# Substitutions in a minibinder against a Nitrospinota response regulator

The starting design is a 65-residue minibinder that lays two helices against a two-component system response regulator from Nitrospinota. All structures and outcomes here are computed predictions, not laboratory measurements.

Target: MTIIDKVSGTRGKILVIDDEEDVREVLRLHLESAKYTVLEASDGQEALKMMESGSNLLQVGLIICDIRMPKVNGIEAIDFLKQHAPSIPIIVITGYPDSELAVSLLKKGVRDYMVKPVEKEKLLAKVKEILAAPQDFQYA

Starting binder: NLSKEEQREEMKAIILAQIKLVLRYFEDAEQYMKAKGKSEKEVKKMERFYAKILQRLIEEYKAQQ

A model of the two together, with the target as the first chain:
Amino acid sequence: MTIIDKVSGTRGKILVIDDEEDVREVLRLHLESAKYTVLEASDGQEALKMMESGSNLLQVGLIICDIRMPKVNGIEAIDFLKQHAPSIPIIVITGYPDSELAVSLLKKGVRDYMVKPVEKEKLLAKVKEILAAPQDFQYA
Amino acid sequence: NLSKEEQREEMKAIILAQIKLVLRYFEDAEQYMKAKGKSEKEVKKMERFYAKILQRLIEEYKAQQ
């Protein structure tokens, strides 16, 4: 194990952002079954506060953000997170997919999105894919 | 089995690596905000976020002396 691995914890922490505890719990249980450490936040401001520790900033490999609430809250959280930590990939979970939402999220730099209900195997496969890929900052 | 001094030197190396990676994340945030044309107020808020993290890591490094 290299010093980088010790510092990043192999980037095995996943931050789940949703204002509803029951949804976060289901996602947490799925992710923990695959041995990921899960951090939970109710909004983007709480998420950034957790990442001020430095170790969380370096060890979070993925942010999962649910936009079940009015689009403003979820989109605002994504903008807030991208401004502070654009190197951390974000995927979005939505119950109402449409092409305009998908295009808007991709323009903001979201890595991917998933449609509810999220099957455990699909979630874990996406997480593994994202955590295995090098982080590339995409220009404006 | 590491001696106390060897453990201290390993911790210093880990903290230094943490500082280097945080600075990389800061550079990425700077590039992102420049590309998106973010305001000076927004940039200063992001800078303060990173300044807090770096100051804490530097103090932890000094504590290993």

Along binder helix 1, E10 pairs with target K6, while Q18, L21, V22 and Y25 gather around target L58. Farther on, A29, Y32 and M33 cover the target's K82 to P86 stretch. Helix 2 brings M46, F49 and Y50 against target H84.

Each mutant is built from and compared with the template, the best design so far. Residues belong to the binder unless marked as the target's.

## Q18Y

Q18, on helix 1, rests against target V7 and L58. Status of Q18Y: predicted affinity falls far below the template's. The mutant has no reliable pose, so its contacts are unknown. A rigid aromatic ring may be too bulky where the flexible glutamine fits.

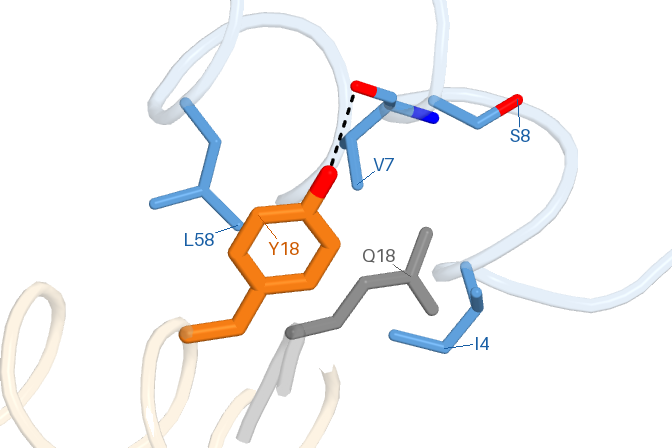
Q18Y near target I4, V7, S8 and L58, with the old side chain gray, the new one orange and target residues blue. Only one of the repeated predictions is pictured each time, with dashes for its possible hydrogen bonds; some don't hold up in repeat predictions, and the text doesn't count them.

## Y50K

Y50, on helix 2, hydrogen-bonds to the backbone of target H84. Y50K leaves the binder's predicted hold looser than the template's. Its placement is uncertain, but lysine probably cannot stand in for a ring that holds a hydroxyl against that backbone.

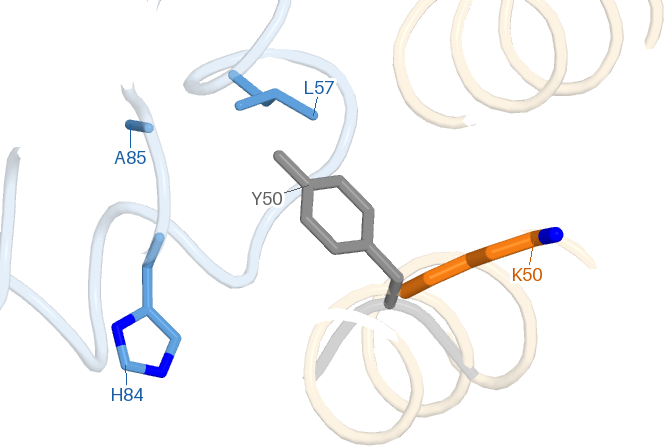
Y50K beside target L57, H84 and A85.

## Q18M+Y32A+M33Q+K38M

Q18 touches target V7 and L58, and Y32 covers target K82, Q83 and P86. M33 and the loop residue K38 both meet target Q83. The computed verdict on this mutant is a large loss. No dependable pose emerges. Removing the Y32 ring plausibly uncovers part of the interface, though the four effects cannot be separated.

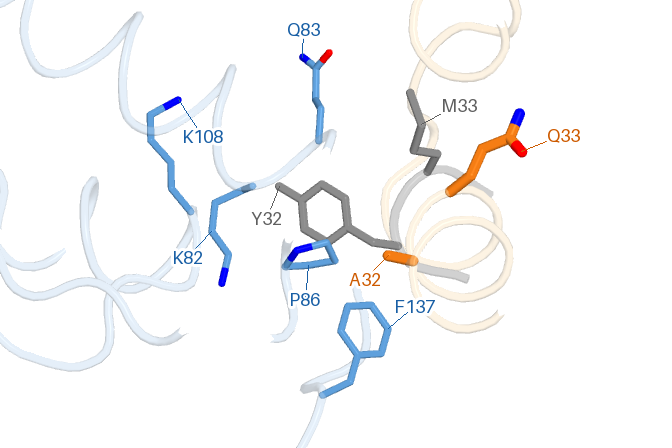
Y32A+M33Q laid onto the template's pose, with target K82, Q83 and P86.

## F49W

F49, on helix 2, sits among target L48, M51, E52 and H84. Status of F49W: predicted affinity improves over the template. W49 keeps those neighbours, reaches target L57 and hydrogen-bonds to the backbone of target L48. The larger indole likely fills the site more fully, and its NH supplies a donor that phenylalanine lacks. F49W is carried forward.

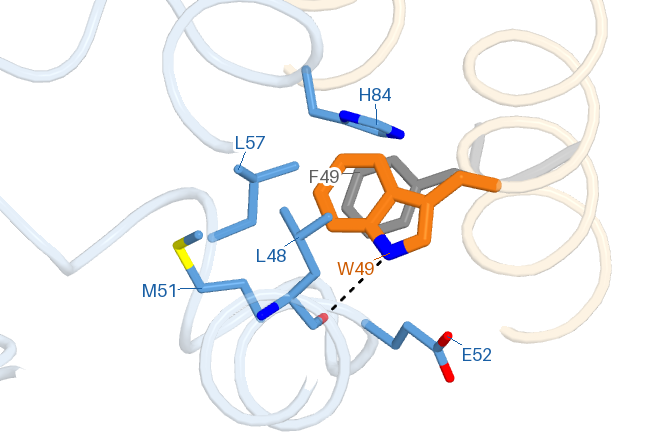
F49W among target L48, M51, E52, L57 and H84.

## Y25H+L57F

Y25, on helix 1, lies against target L57, L58 and I88. The binder's own L57, on helix 2, has no lasting target contact. Y25H+L57F leaves the modelled hold tighter than the template's.

H25 touches target L57 and F137 and hydrogen-bonds to target S87. F57 reaches target G54, and A29 gains contact with target H84. A smaller polar ring may suit the loop around target S87, while phenylalanine may add buried surface, but neither is tested alone. Both enter the template.

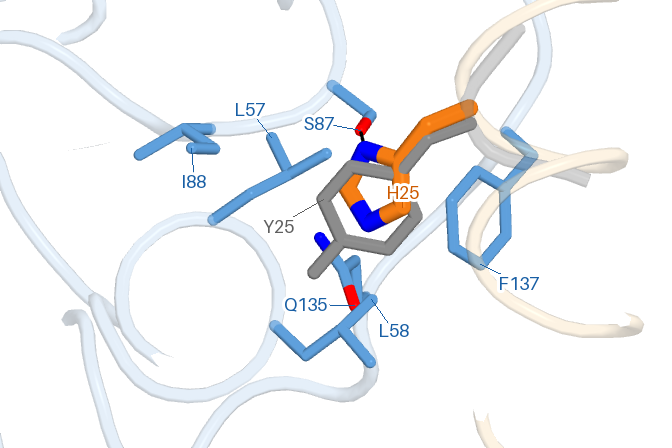
Y25H with target L57, L58, S87, I88 and F137.

## A13L+I14Y+Q18G+A29R

On helix 1, A13 grazes target I3, and I14 grazes target I3, K6 and V7. Q18 meets target V7 and L58, and A29 sits against target H84 and P86. The predicted verdict is a large loss, and the binder cannot be placed with confidence. Arginine may crowd position 29, and glycine both removes a contacting side chain and tends to destabilize helices, but the cause is not isolated.

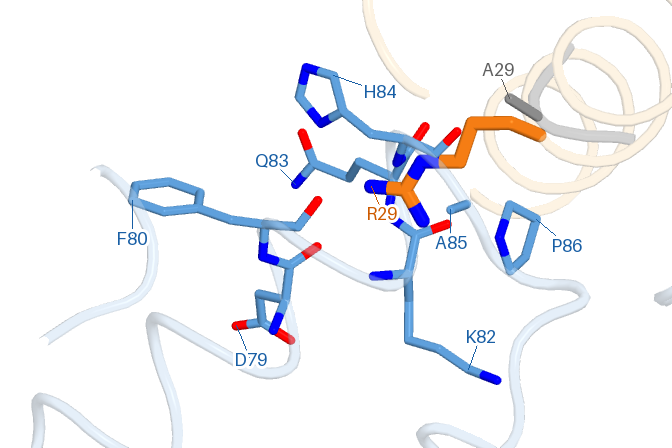
A29R laid onto the template's pose, near target Q83, H84, A85 and P86.

## K52R

K52, on helix 2, forms a salt bridge with target E52. Status of K52R: computed affinity rises above the template's. R52 keeps the bridge and also lies against the glutamate, probably helped by its broad, flat guanidinium group. Elsewhere, D28 gains a hydrogen bond to the backbone of target Q138, while F57 loses contact with target G54. K52R is kept.

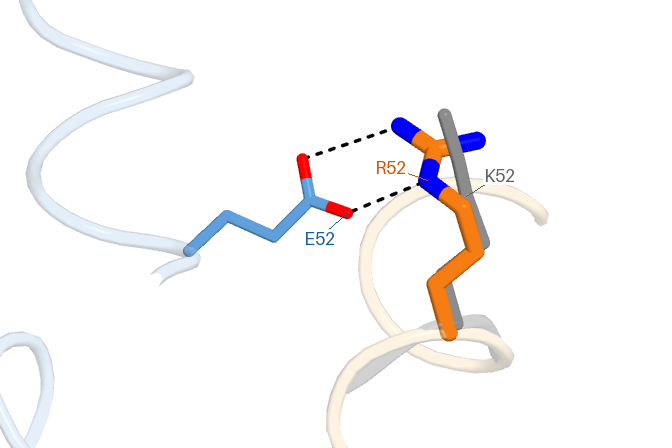
K52R opposite target E52.

## A29L+R52Q

A29 nestles against target H84 and P86, and R52 pairs with target E52. A29L+R52Q leaves the expected hold far looser than the template's. There is no trustworthy pose to inspect. Leucine may overfill the alanine's space, and neutral glutamine cannot form a salt bridge, so either or both could be responsible.

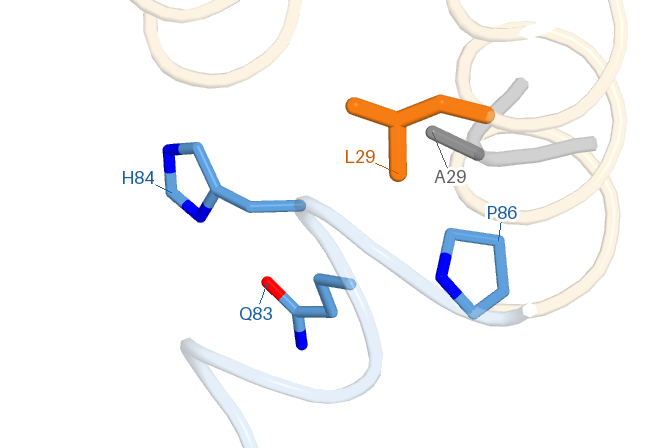
A29L beside target Q83, H84 and P86.

## Y32I+W49Y

Y32 touches target K82, Q83, P86 and, in this template, Y139. W49 lies between target L48, M51, E52 and H84. The computed verdict is a large loss, with no settled binding arrangement. Both substitutions shrink a broad contact surface, and tyrosine probably cannot reproduce the indole's backbone hydrogen bond. Their separate costs are unknown.

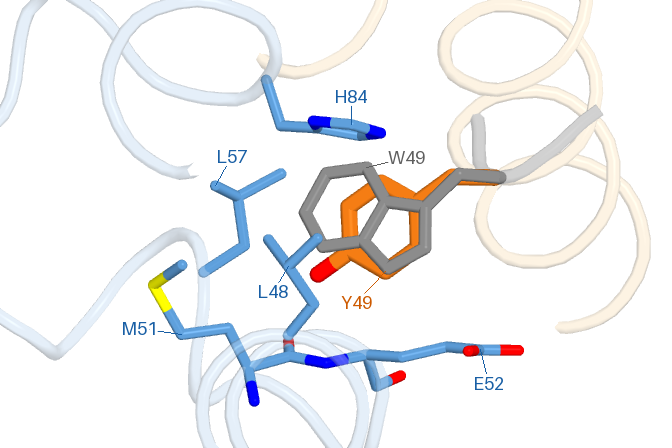
W49Y laid onto the template's pose, among target L48, M51, E52, L57 and H84.

## I14W+A29T+W49N+R52H

I14 leans on target K6, and A29 on target H84 and P86. W49 occupies its site beside target L48 and M51, and R52 bridges to target E52. Status of this mutant: predicted affinity drops far below the template's. The pose is unresolved. Losing the indole and a dependable positive charge are plausible causes, as is the added bulk at 14 and 29.

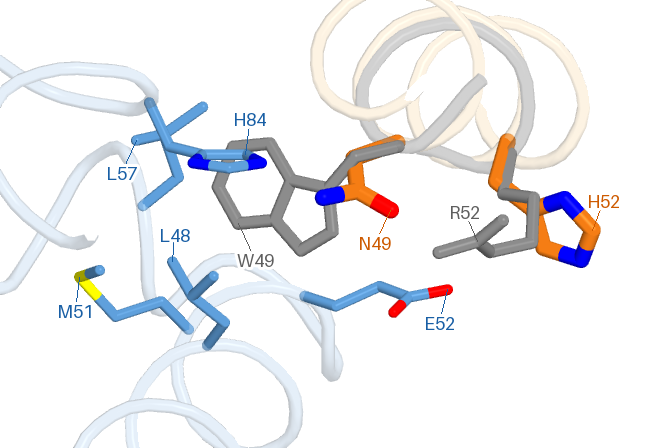
W49N+R52H laid onto the template's pose, with target L48, M51, E52, L57 and H84.

## E10A+K36E

E10 touches target I3 and forms a salt bridge with target K6. K36, at the far end of helix 1, only brushes target K107. E10A+K36E leaves the predicted hold about as it was.

A10 merely skims target I3, E36 has no persistent partner, and K38 gains a salt bridge with target D79. Either the E10 bridge contributes little or the new one compensates. The template is unchanged.

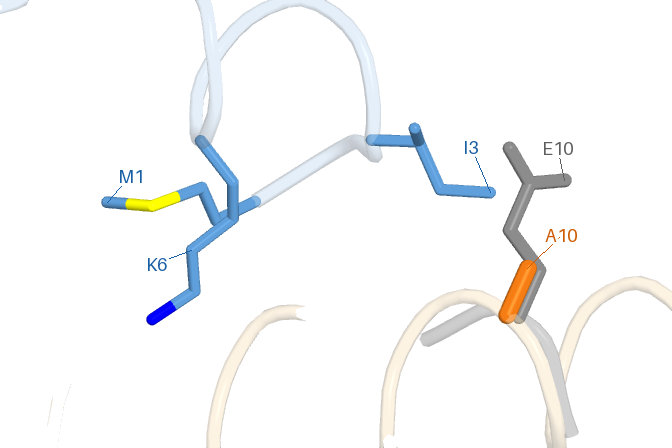
E10A near target M1, I3 and K6.

## A13T+Y50K

A13 lightly touches target I3. Y50 now rests on target L57 as well as bonding to the backbone of target H84. The modelled verdict is a large loss, without a reliable pose. Y50K is the likelier cause, since it was unfavorable alone, but the steeper fall could reflect either A13T or the changed template.

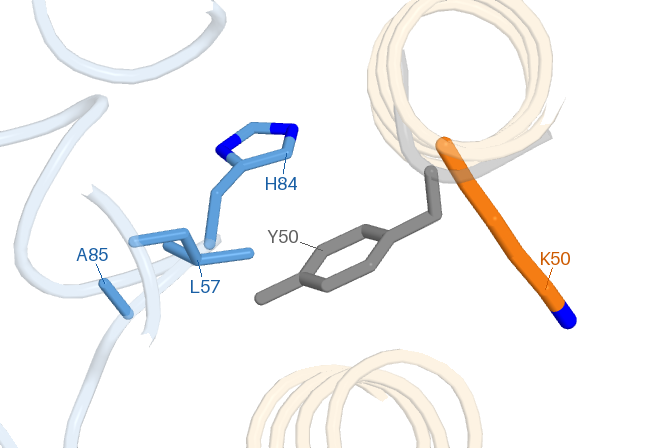
Y50K with target L57, H84 and A85.

## Y50S

Y50 spans target L57 and the backbone of target H84. Status of Y50S: predicted affinity is greatly diminished versus the template. S50 makes no lasting target contact. I14 also loses target K6, and L21 and R24 lose target F137, although L21 picks up target V7. Serine keeps a hydroxyl but is apparently too short to deliver it. Together with Y50K, this suggests that the ring's reach and shape both matter.

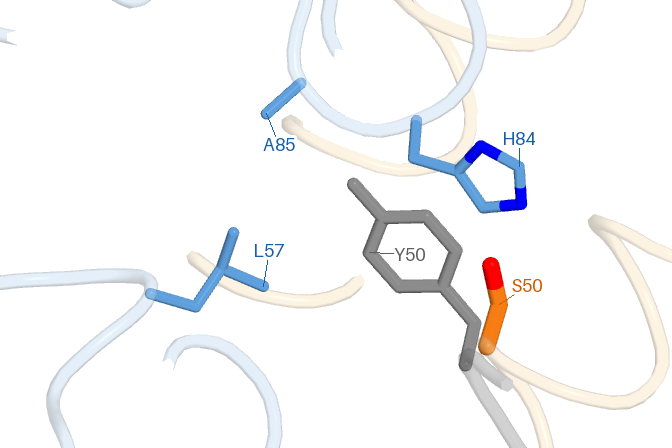
Y50S with target L57, H84 and A85.

## L23K

L23, on helix 1, has no consistent contact with the target. L23K leaves the computed hold essentially where it was. K23 likewise stays off the interface, which probably explains the tolerance. L21 gains target V7, while L21, R24 and H25 lose target F137, hinting that those contacts are dispensable. The substitution is not carried forward.

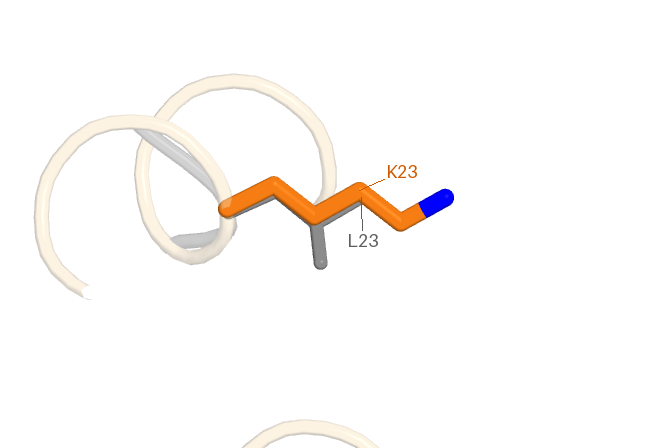
L23K, with no target residue close enough to draw.

## A17V+A35E+E42A+K45I

On helix 1, A17 touches target V7 and A35 touches target Y139. On helix 2, E42 grazes target Q83 and K45 lies on target F80. The predicted verdict is a gain.

V17 reaches target I3 as well as V7. E35 has no stable contact, and A42 and I45 only brush target Q83 and H84, respectively. L21 trades target F137 for Y139, and H25 gains contact with target I88 and a hydrogen bond to target Y139. I14 loses target K6, and D28 loses its bond to target Q138.

Valine's fit to a nonpolar patch and the rearrangement near target Y139 may both help, but no single substitution can be credited. All four enter the template.

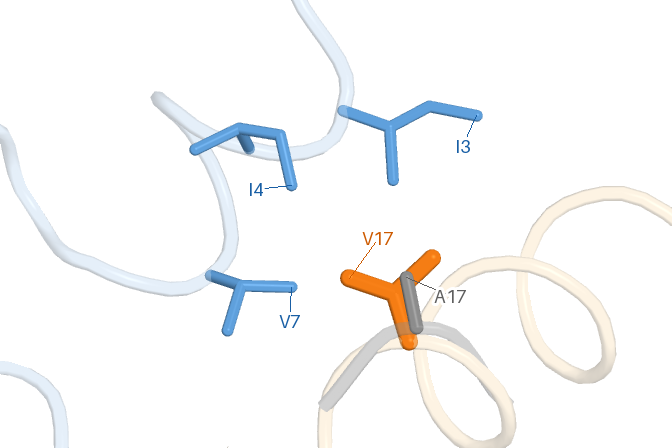
A17V beside target I3, I4 and V7.

## H25D

H25 sits among target L57, I88, F137 and Y139, hydrogen-bonding to the last. Status of H25D: expected affinity is far lower than the template's. No credible pose is found. Aspartate lacks the ring that tyrosine and histidine share, and its charge is probably costly to bury among these largely nonpolar neighbours. The template keeps H25.

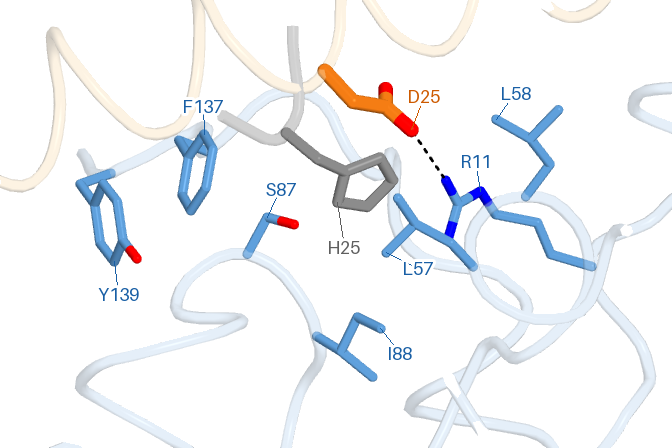
H25D among target L57, S87, I88, F137 and Y139.

## The resulting design

The best design carries A17V+Y25H+A35E+E42A+K45I+F49W+K52R+L57F. It is predicted to bind far better than the start, and its interface is modelled with confidence.

Final binder: NLSKEEQREEMKAIILVQIKLVLRHFEDAEQYMKEKGKSEKAVKIMERWYARILQRFIEEYKAQQ

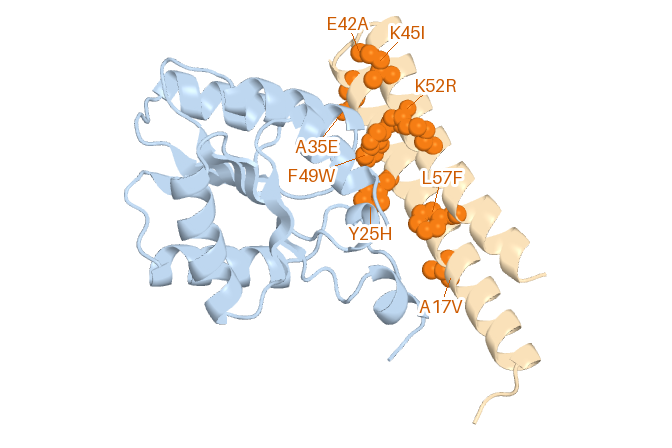
The whole final complex, with the target pale blue, the binder pale orange and side chains that differ from the start as orange spheres.

## What this target wants

On helix 2, the predictions favor large aromatics that also hydrogen-bond to the target backbone: tryptophan at 49 for target L48, and tyrosine at 50 for target H84. They also favor arginine over lysine at 52, opposite target E52. Single substitutions support all three preferences.

On helix 1, they favor glutamine over tyrosine at 18 and a ring over aspartate at 25, with nonpolar L21 and V22 covering target L58. Combined mutants point more tentatively to valine at 17, alanine at 29 and tyrosine at 32. Position 23 tolerates a charge, and the E10 salt bridge can be lost, at least alongside K36E.

The predictions argue against shrinking the aromatics at 32, 49 or 50, adding bulk at 18 or 29, placing an acid at 25 or lysine at 50, and removing the positive charge at 52.